Nanobody variants against a Shewanella Fis family transcriptional regulator

The surface covered by this nanobody (VHH) consisted mainly of one face of a helix and the exposed edge of a neighbouring strand on the target, a Fis family transcriptional regulator from Shewanella. Hydrophobic side chains lay between helix and strand, with charged ones around them. All structures and outcomes described here were computed, not measured.

Target sequence: MRKSDKKIENTIRMVLTEVCERLKGEVVGFEWLTHKVNFNNVNQTLTITFMFDSFASLRSAKAALKTDEMAKEAANALAKQNIHLKNFVKQCHFDTDERNG

Starting nanobody: EVQLLESGGGEVQPGGSLRLSCAASGFTVGDKLMSWYRQAPGKQREWVSTIYSDELTLYAESVKGRFTISRDNAKNTLYLQMSSLRAEDTAVYYCATRRDKDSGQIGRGPSYWGQGTLVTVKP

This is the structural model for those sequences.
């Protein structure tokens, strides 16, 4: 891993940690997020998946447009650190680990 | 078997300092993401700080500049150096870690918890 890639990875972890902890207090059922990135093209390849505790809480968040707000918050926070998602609507995903439910 | 044992809590005046320790067994502290959480009476457990296996340190906004997370791999021990303590820092402090090593995961709850150590900052 190049030093510049490490700096970007640290920035992503810092920003998304702050976003995650704020959103846990605002969005019922949101628990954690994961991300993937190709360092050759961060703005187009960084994807974020926001994980909810259940299908019910996820559906409620979508119906209330809270998932749209979560994507915007993450995109805005990343932009303040010069990471400008090309299309945050397509780069943010929402899911749950709930089984048999 | 993973075990985490916190120590170092106690009473302190506002503006004072404490260092918390978390002795780990069943795994190597340097190989895992390690975190401190706290729980004030009547409140939910809240994240305080994390140190990654690659040495990145992160802090909750409420403790930035006052708390420092570190570890000593030779002693298999995690630390939280607390300074400039305030009444709102009064809580039971927990050492914690996750089972998995997936570096893309952020904010996922720990799998293993210590029993906690009480920090009381007098008004």
């Amino acid at each position: 891993m190049r030093k510049s890639d490490k700096k970007i990875e640290n920035t992503i972890r810092m920003v998304l940690t702050e976003v995650c902890e704020r959103l846990k207090g605002e969005v019922v059922g949101f628990e954690w997020l994961t991300h993937k990135v190709n360092f050759n093209n961060v703005n187009q390849t960084l994807t974020i998946t926001f994980m909810f505790d259940s299908f019910a809480s996820l559906r409620s968040a979508k119906a209330a447009l809270k998932t749209d707000e979560m994507a915007k918050e993450a995109a805005n926070a990343l932009a303040k650190q010069n990471i400008h998602l090309k299309n945050f609507v397509k780069q943010c995903h929402f899911d749950t680990d709930e089984r048999n439910g | 078997e993973v075990q985490l044992l916190e120590s170092g809590g106690g009473e302190v005046q506002p503006g004072g300092s404490l260092r918390l320790s978390c002795a780990a067994s069943g795994f190597t502290v340097g190989d895992k993401l390690m975190s401190w959480y706290r729980q004030a009476p009547g409140k939910q457990r809240e994240w305080v700080s994390t140190i990654y296996s690659d040495e990145l340190t992160l802090y909750a906004e409420s403790v930035k500049g006052r708390f420092t997370i570190s570890r000593d791999n030779a002693k298999n021990t995690l630390y939280l150096q607390m300074s400039s303590l305030r009444a709102e820092d009064t809580a039971v402090y927990y050492c914690a870690t996750r089972r998995d090593k997936d570096s893309g995961q952020i904010g996922r709850g720990p799998s293993y918890w210590g029993q906690g150590t009480l920090v009381t900052v007098k008004p």

Numbering runs sequentially along each chain and follows no antibody scheme. In the starting model, CDR2 and nearby framework residues lay along the target helix from Lys6 to Glu21, while CDR3 ran beside the target strand from Trp32 to His35. Every mutation was made in the nanobody, and each step was compared with the best design so far.

Step 1 changed leucine 58 to valine, serine 103 to glycine and glycine 104 to arginine, and the variant scored above the start. Valine kept leucine's packing against target Met14 and Thr17, and position 103 held no steady contact in either form. The backbone at 104 still hydrogen-bonded to target Thr34 but let go of His35. Elsewhere, binder Tyr52 traded packing on target Arg13 for a hydrogen bond to Thr17, binder Trp47 reached target Glu18, and binder Arg108 lost its salt bridge to target Asp97. These mixed changes singled out no cause. All three mutations were carried forward.

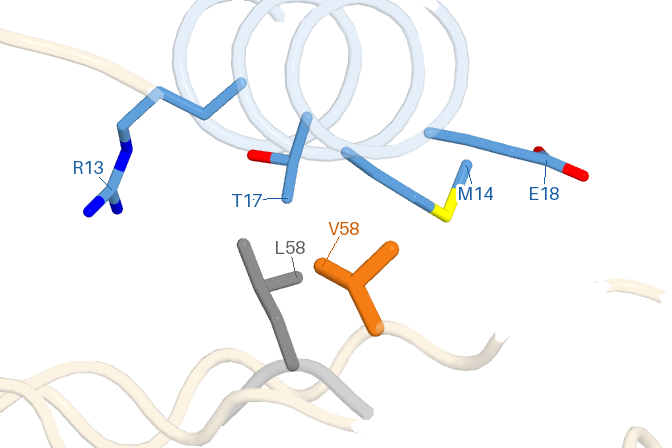
Leucine 58 to valine, with the old side chain in gray, the new one in orange, and target Arg13, Met14, Thr17 and Glu18 in blue. The close-ups each come from a single predicted structure, whose polar contacts are dashed; a bond that most other predictions lack is treated as absent in the text.

Step 2 combined tyrosine 52 to aspartate, arginine 104 to glycine and isoleucine 106 to tryptophan, which were expected to hurt badly. Ile106 had sat between helix and strand against target Arg13, Leu16, Thr17 and Leu33. Tryptophan reached target Cys20 and His35 but left Thr17, while Asp52 and Gly104 lost the hydrogen bonds to target Thr17 and Thr34, respectively. The ring may have been too bulky, though its effect was not isolated.

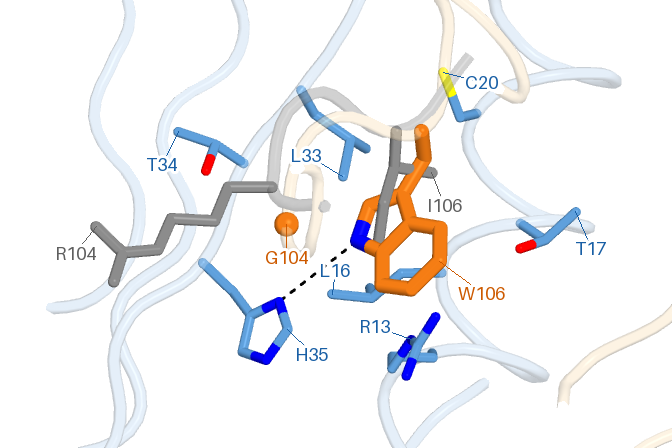
Isoleucine 106 to tryptophan and arginine 104 to glycine, with target Arg13, Leu16, Thr17, Cys20 and Leu33 to His35.

With leucine 56 to aspartate, isoleucine 106 to valine and glycine 107 to alanine, step 3 was far less likely to bind, by the model. The nanobody could not be placed reliably, so its new contacts were unknown. Leu56 had rested on target Asn10 and Arg13, and the Gly107 backbone had bonded to target Lys24. Removing hydrophobic surface at both 56 and 106 plausibly contributed.

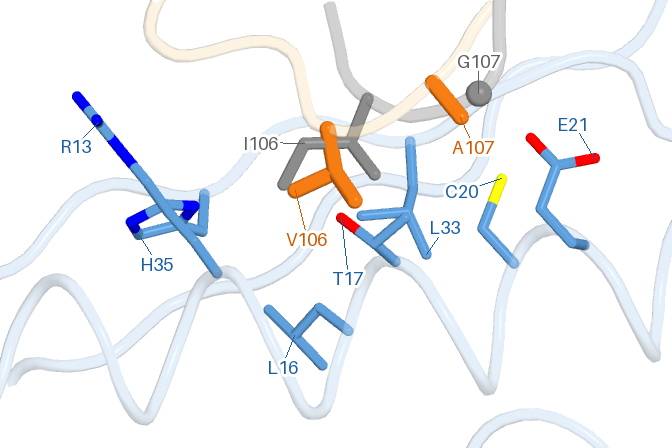
Isoleucine 106 to valine and glycine 107 to alanine, near target Leu16, Thr17, Cys20, Glu21 and Leu33.

Step 4, arginine 104 to threonine, scored about level with the best design so far and was not kept. Both residues bonded to target Thr34 through the backbone, suggesting that arginine's length and charge added little.

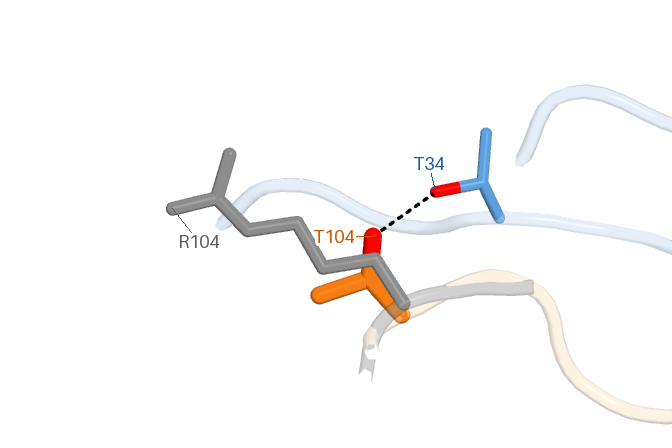
Arginine 104 to threonine, beside target Thr34.

Leucine 56 to isoleucine, in step 5, was expected to give a much weaker binder. Leucine had lain against target Asn10 and Arg13, whereas isoleucine touched Asn10 and Met14. The two are equal in size, but isoleucine branches closer to the backbone, so leucine's shape probably mattered for meeting the aliphatic stem of target Arg13.

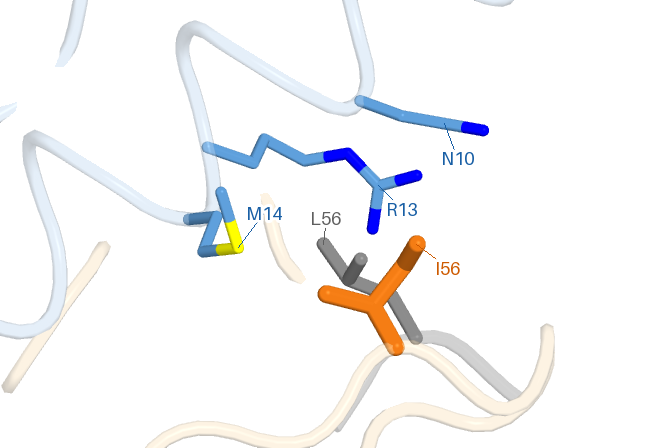
Leucine 56 to isoleucine, with target Asn10, Arg13 and Met14.

Step 6 returned glycine 103 to serine and scored above the best design so far. Neither residue made a lasting contact with the target, and binder Trp47 slipped off target Glu18, so the contacts did not explain the gain. Serine may have made CDR3 less floppy. This design, carrying Val58 and Arg104, went forward.

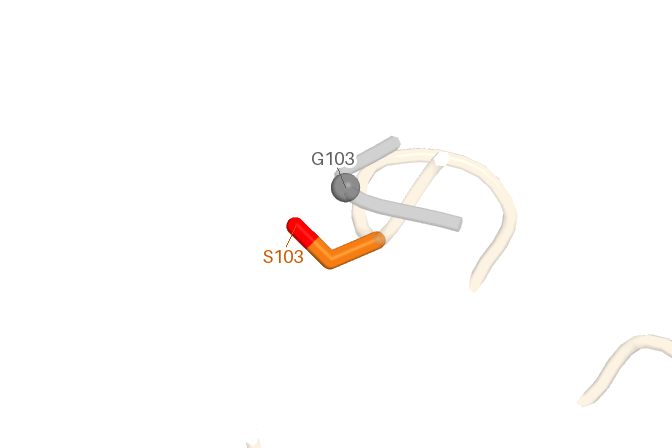
Glycine 103 to serine, with no target residue near enough to draw.

In step 7, valine 58 to phenylalanine, arginine 104 to aspartate and glutamine 105 to tyrosine together scored far below the best design so far. No dependable model of the complex emerged. Val58 had fitted against target Met14, Thr17 and Glu18, and Gln105 against target Trp32. The new rings may have crowded those sites, but the added negative charge could also have been responsible.

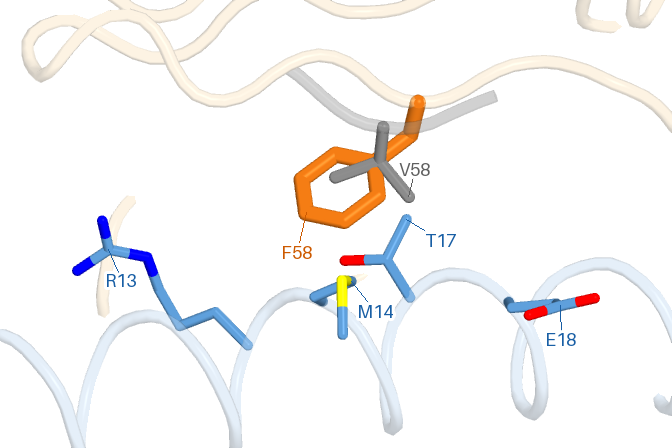
Valine 58 to phenylalanine, with target Arg13, Met14, Thr17 and Glu18.

Step 8 took tyrosine 52 to phenylalanine, leucine 56 to serine and tyrosine 59 to glycine, a set expected to hurt greatly. Lacking the hydroxyl, Phe52 packed against target Arg13 and Thr17 without tyrosine's hydrogen bond. Ser56 replaced leucine's packing on target Asn10 and Arg13 with hydrogen bonds, which often repay little at a surface because water competes for them. Position 59 only grazed target Glu18 before and after. The salt bridges from binder Asp54 to target Lys6 and from binder Lys64 to target Glu18 also disappeared.

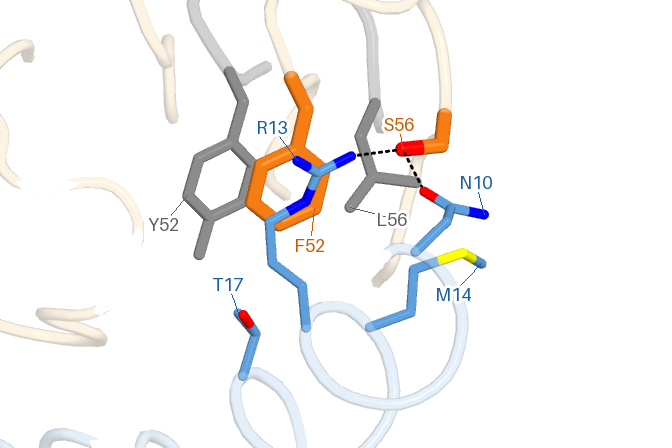
Leucine 56 to serine and tyrosine 52 to phenylalanine, with target Asn10, Arg13, Met14 and Thr17.

Serine 111 to aspartate made the step 9 variant less likely to bind, by the model. This CDR3 position had no steady contact with the target in either form. Binder Arg104 gained packing on target His35, as did binder Ile106 on target Cys20, so the contacts offered no reason for the drop.

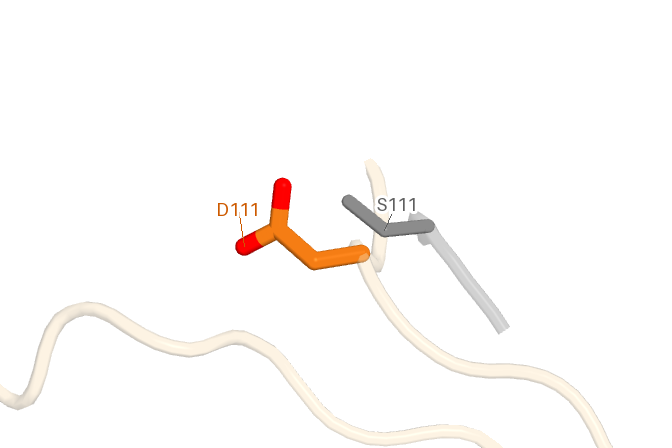
Serine 111 to aspartate, with no target residue within drawing range.

Step 10 changed tyrosine 52 to leucine, tyrosine 59 to phenylalanine and arginine 108 to glycine, and it scored far below the best design so far. Leu52 touched target Arg13 and Met14 but could not bond to Thr17, Phe59 stayed at the fringe, and Gly108 gave up arginine's packing on target Trp32. Binder Asp54 lost its salt bridges to target Lys6 and Arg13. New contacts between binder Arg104 and target His35 apparently did not make up for these losses.

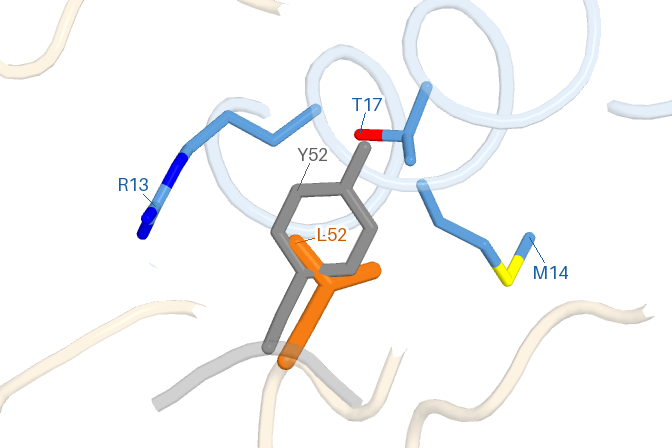
Tyrosine 52 to leucine, with the old binder laid onto the new pose beside target Arg13, Met14 and Thr17.

Step 11 brought together valine 58 to leucine, arginine 104 to threonine and serine 111 to aspartate, and the result was expected to be a stronger binder. Thr104 kept the backbone bond to target Thr34, added a side-chain hydrogen bond to it, and both packed against target His35 and paired with its backbone. Threonine favors extended backbones and carries a hydroxyl, which may suit a strand edge. Leu58 covered target Met14 and Thr17, and Asp111 made no steady contact. Binder Tyr52 moved from target Thr17 back to Arg13, and binder Asp54 regained packing on target Lys6.

Alone, Thr104 had been neutral and Asp111 unfavorable, so the gain may have come from Leu58 or from the combination. All three were carried forward.

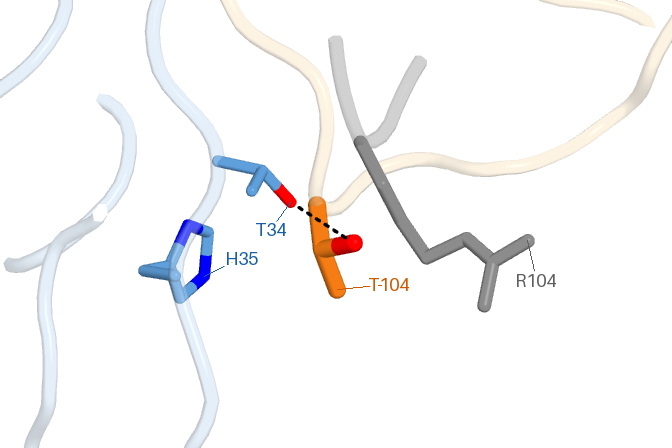
Arginine 104 to threonine, with target Thr34 and His35.

Aspartate 54 to phenylalanine, leucine 56 to serine and leucine 58 to isoleucine left step 12 much less likely to bind, by the model. Asp54 had formed salt bridges with target Lys6 and Arg13, despite the nearby like charge of Glu9. The uncharged ring merely leaned on target Asn10. Ser56 left target Asn10 and Arg13 for Met14, while Ile58 kept leucine's partners. The lost charge pairing and the lost packing at 56 were the likeliest causes.

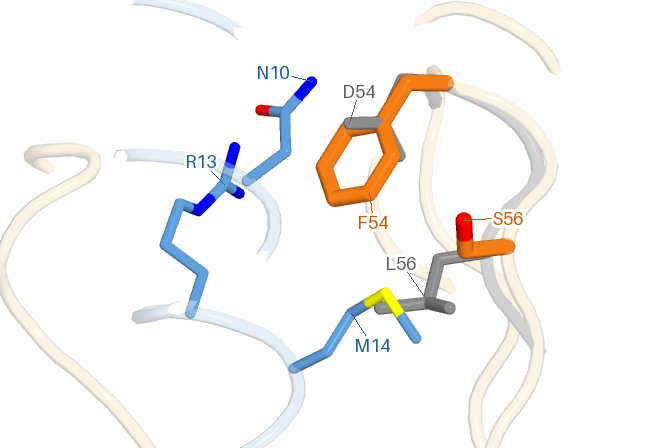
Aspartate 54 to phenylalanine and leucine 56 to serine, with the old binder laid onto the new pose by target Asn10, Arg13 and Met14.

Step 13, tyrosine 52 to tryptophan, scored far below the best design so far. Both rings packed against target Arg13, so the contacts did not account for the difference. The larger indole may have fitted less well against the helix.

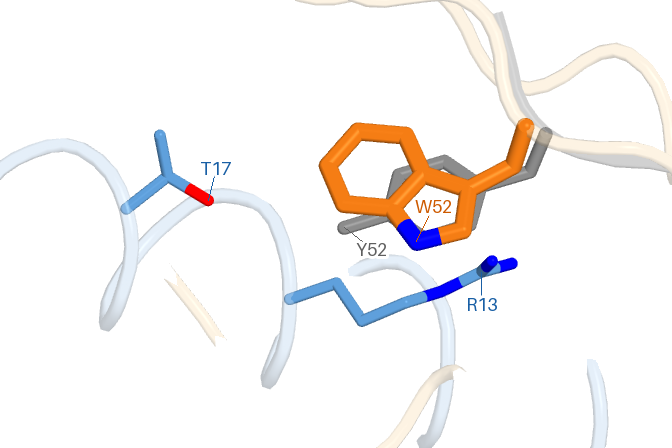
Tyrosine 52 to tryptophan, with target Arg13 and Thr17.

In step 14, glycine 107 to tyrosine was expected to hurt severely. Glycine had offered a backbone hydrogen bond to target Lys24. Tyrosine instead entered the site where binder Ile106 had sat, among target Arg13, Leu16, Thr17 and Leu33, and also reached Cys20 and His35. The nanobody shifted, and its Thr104 lost the bonds to target Thr34. The ring's broad contact seemed to come at the cost of the loop's alignment with the strand.

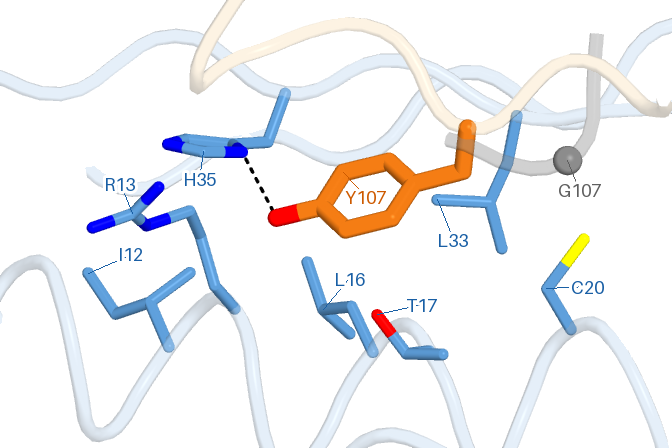
Glycine 107 to tyrosine, with target Ile12, Arg13, Leu16, Thr17, Cys20, Leu33 and His35.

Step 15 changed aspartate 54 to glutamate, leucine 56 to glutamine and isoleucine 106 to serine, giving what was expected to be a far weaker binder. Glu54 kept the charge but lost the salt bridges to target Lys6 and Arg13, hinting that length mattered too. Gln56 touched only target Asn10. Ser106 held on to target Leu33 but no longer reached Arg13, Leu16 or Thr17. All three positions thus lost contact with the helix, and none could be blamed alone.

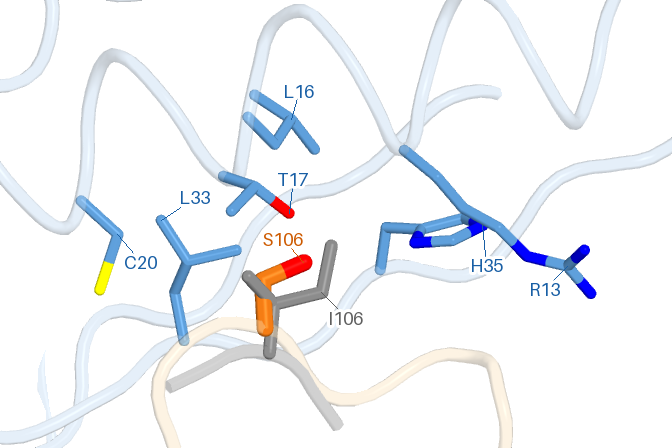
Isoleucine 106 to serine, with target Arg13, Leu16, Thr17, Cys20, Leu33 and His35.

Arginine 108 to lysine, in step 16, scored about the same as the best design so far and was not adopted. Lysine still lay against target Trp32 but made no salt bridge to Asp97, which suggested that this bridge was dispensable.

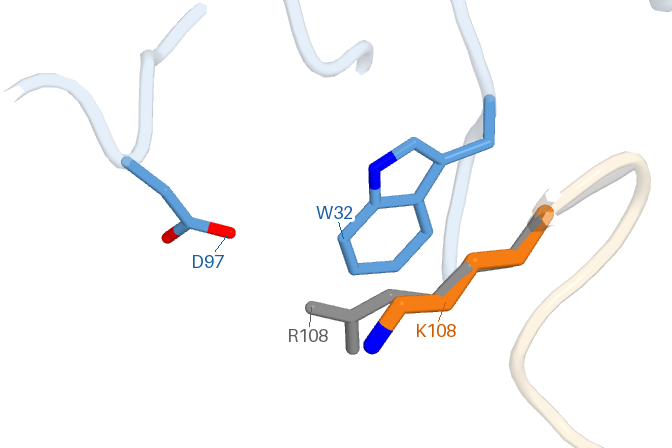
Arginine 108 to lysine, with target Trp32 and Asp97.

Step 17 combined leucine 56 to isoleucine, threonine 104 to proline and arginine 108 to serine, and the model found it far less likely to bind. Its position on the target was too uncertain to assign contacts. Proline lacks the amide hydrogen used in strand pairing and may have disrupted bonding to target Thr34 and His35, while serine was probably too short to cover target Trp32. Ile56, however, had already been costly by itself.

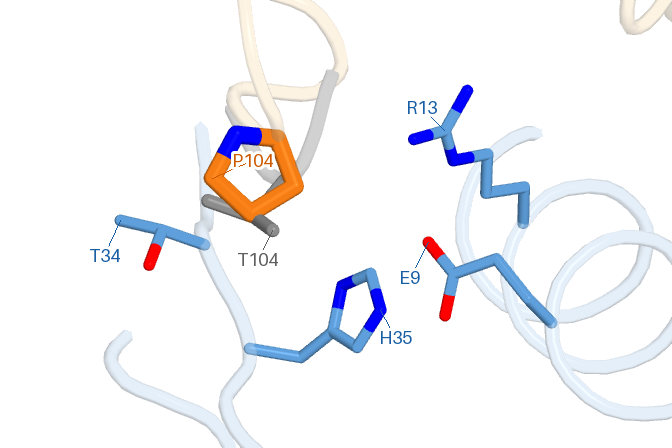
Threonine 104 to proline, with target Glu9, Arg13, Thr34 and His35.

Isoleucine 106 to alanine, in step 18, scored below the best design so far. Alanine preserved the backbone pairing with target Leu33 and still touched Thr17 and Leu33, but fell short of Arg13 and Leu16. It probably left the space between helix and strand underfilled.

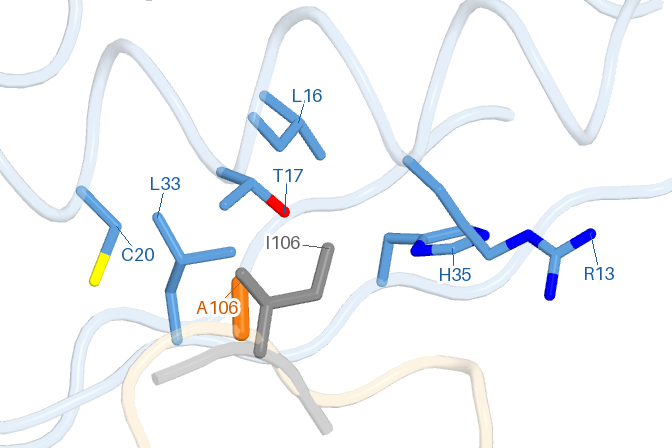
Isoleucine 106 to alanine, with target Arg13, Leu16, Thr17, Cys20, Leu33 and His35.

The best design overall came from step 11. It scored far above the start, and its interface was predicted with confidence. Because positions 58 and 103 had returned to their original residues, it differed from the start only by glycine 104 to threonine and serine 111 to aspartate. Only Thr104 touched the target, but neither mutation was tested alone on the starting design.

Final nanobody: EVQLLESGGGEVQPGGSLRLSCAASGFTVGDKLMSWYRQAPGKQREWVSTIYSDELTLYAESVKGRFTISRDNAKNTLYLQMSSLRAEDTAVYYCATRRDKDSTQIGRGPDYWGQGTLVTVKP

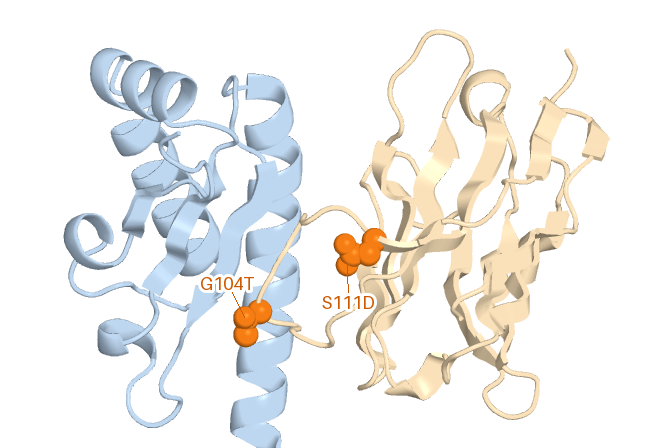
The whole final complex, with the target in pale blue, the binder in pale orange and the side chains that differ from the start as orange spheres.

Along the target helix, the predictions favored a binder that surrounded Arg13 with closely fitted side chains: tyrosine at 52, a short acid at 54 that also paired with target Lys6, and leucine at 56. Binder Leu58 covered target Met14 and Thr17, framework Trp47 lay on target Thr17 and Glu21, and framework Lys64 paired with target Glu18. Along the strand, they favored a CDR3 backbone paired with target Leu33 and His35, with threonine at 104 in the final combination, isoleucine filling the hydrophobic site at 106, and glycine at 107. Binder Gln105 and a long side chain at 108, either arginine or lysine, covered target Trp32, and serine was preferred to glycine at 103.

The clearest things to avoid, according to the single mutations, were isoleucine at 56, tryptophan at 52, tyrosine at 107 and, less severely, alanine at 106. Polar residues at 56 and replacements of Asp54 appeared only in combinations, all of which scored far below the designs they came from.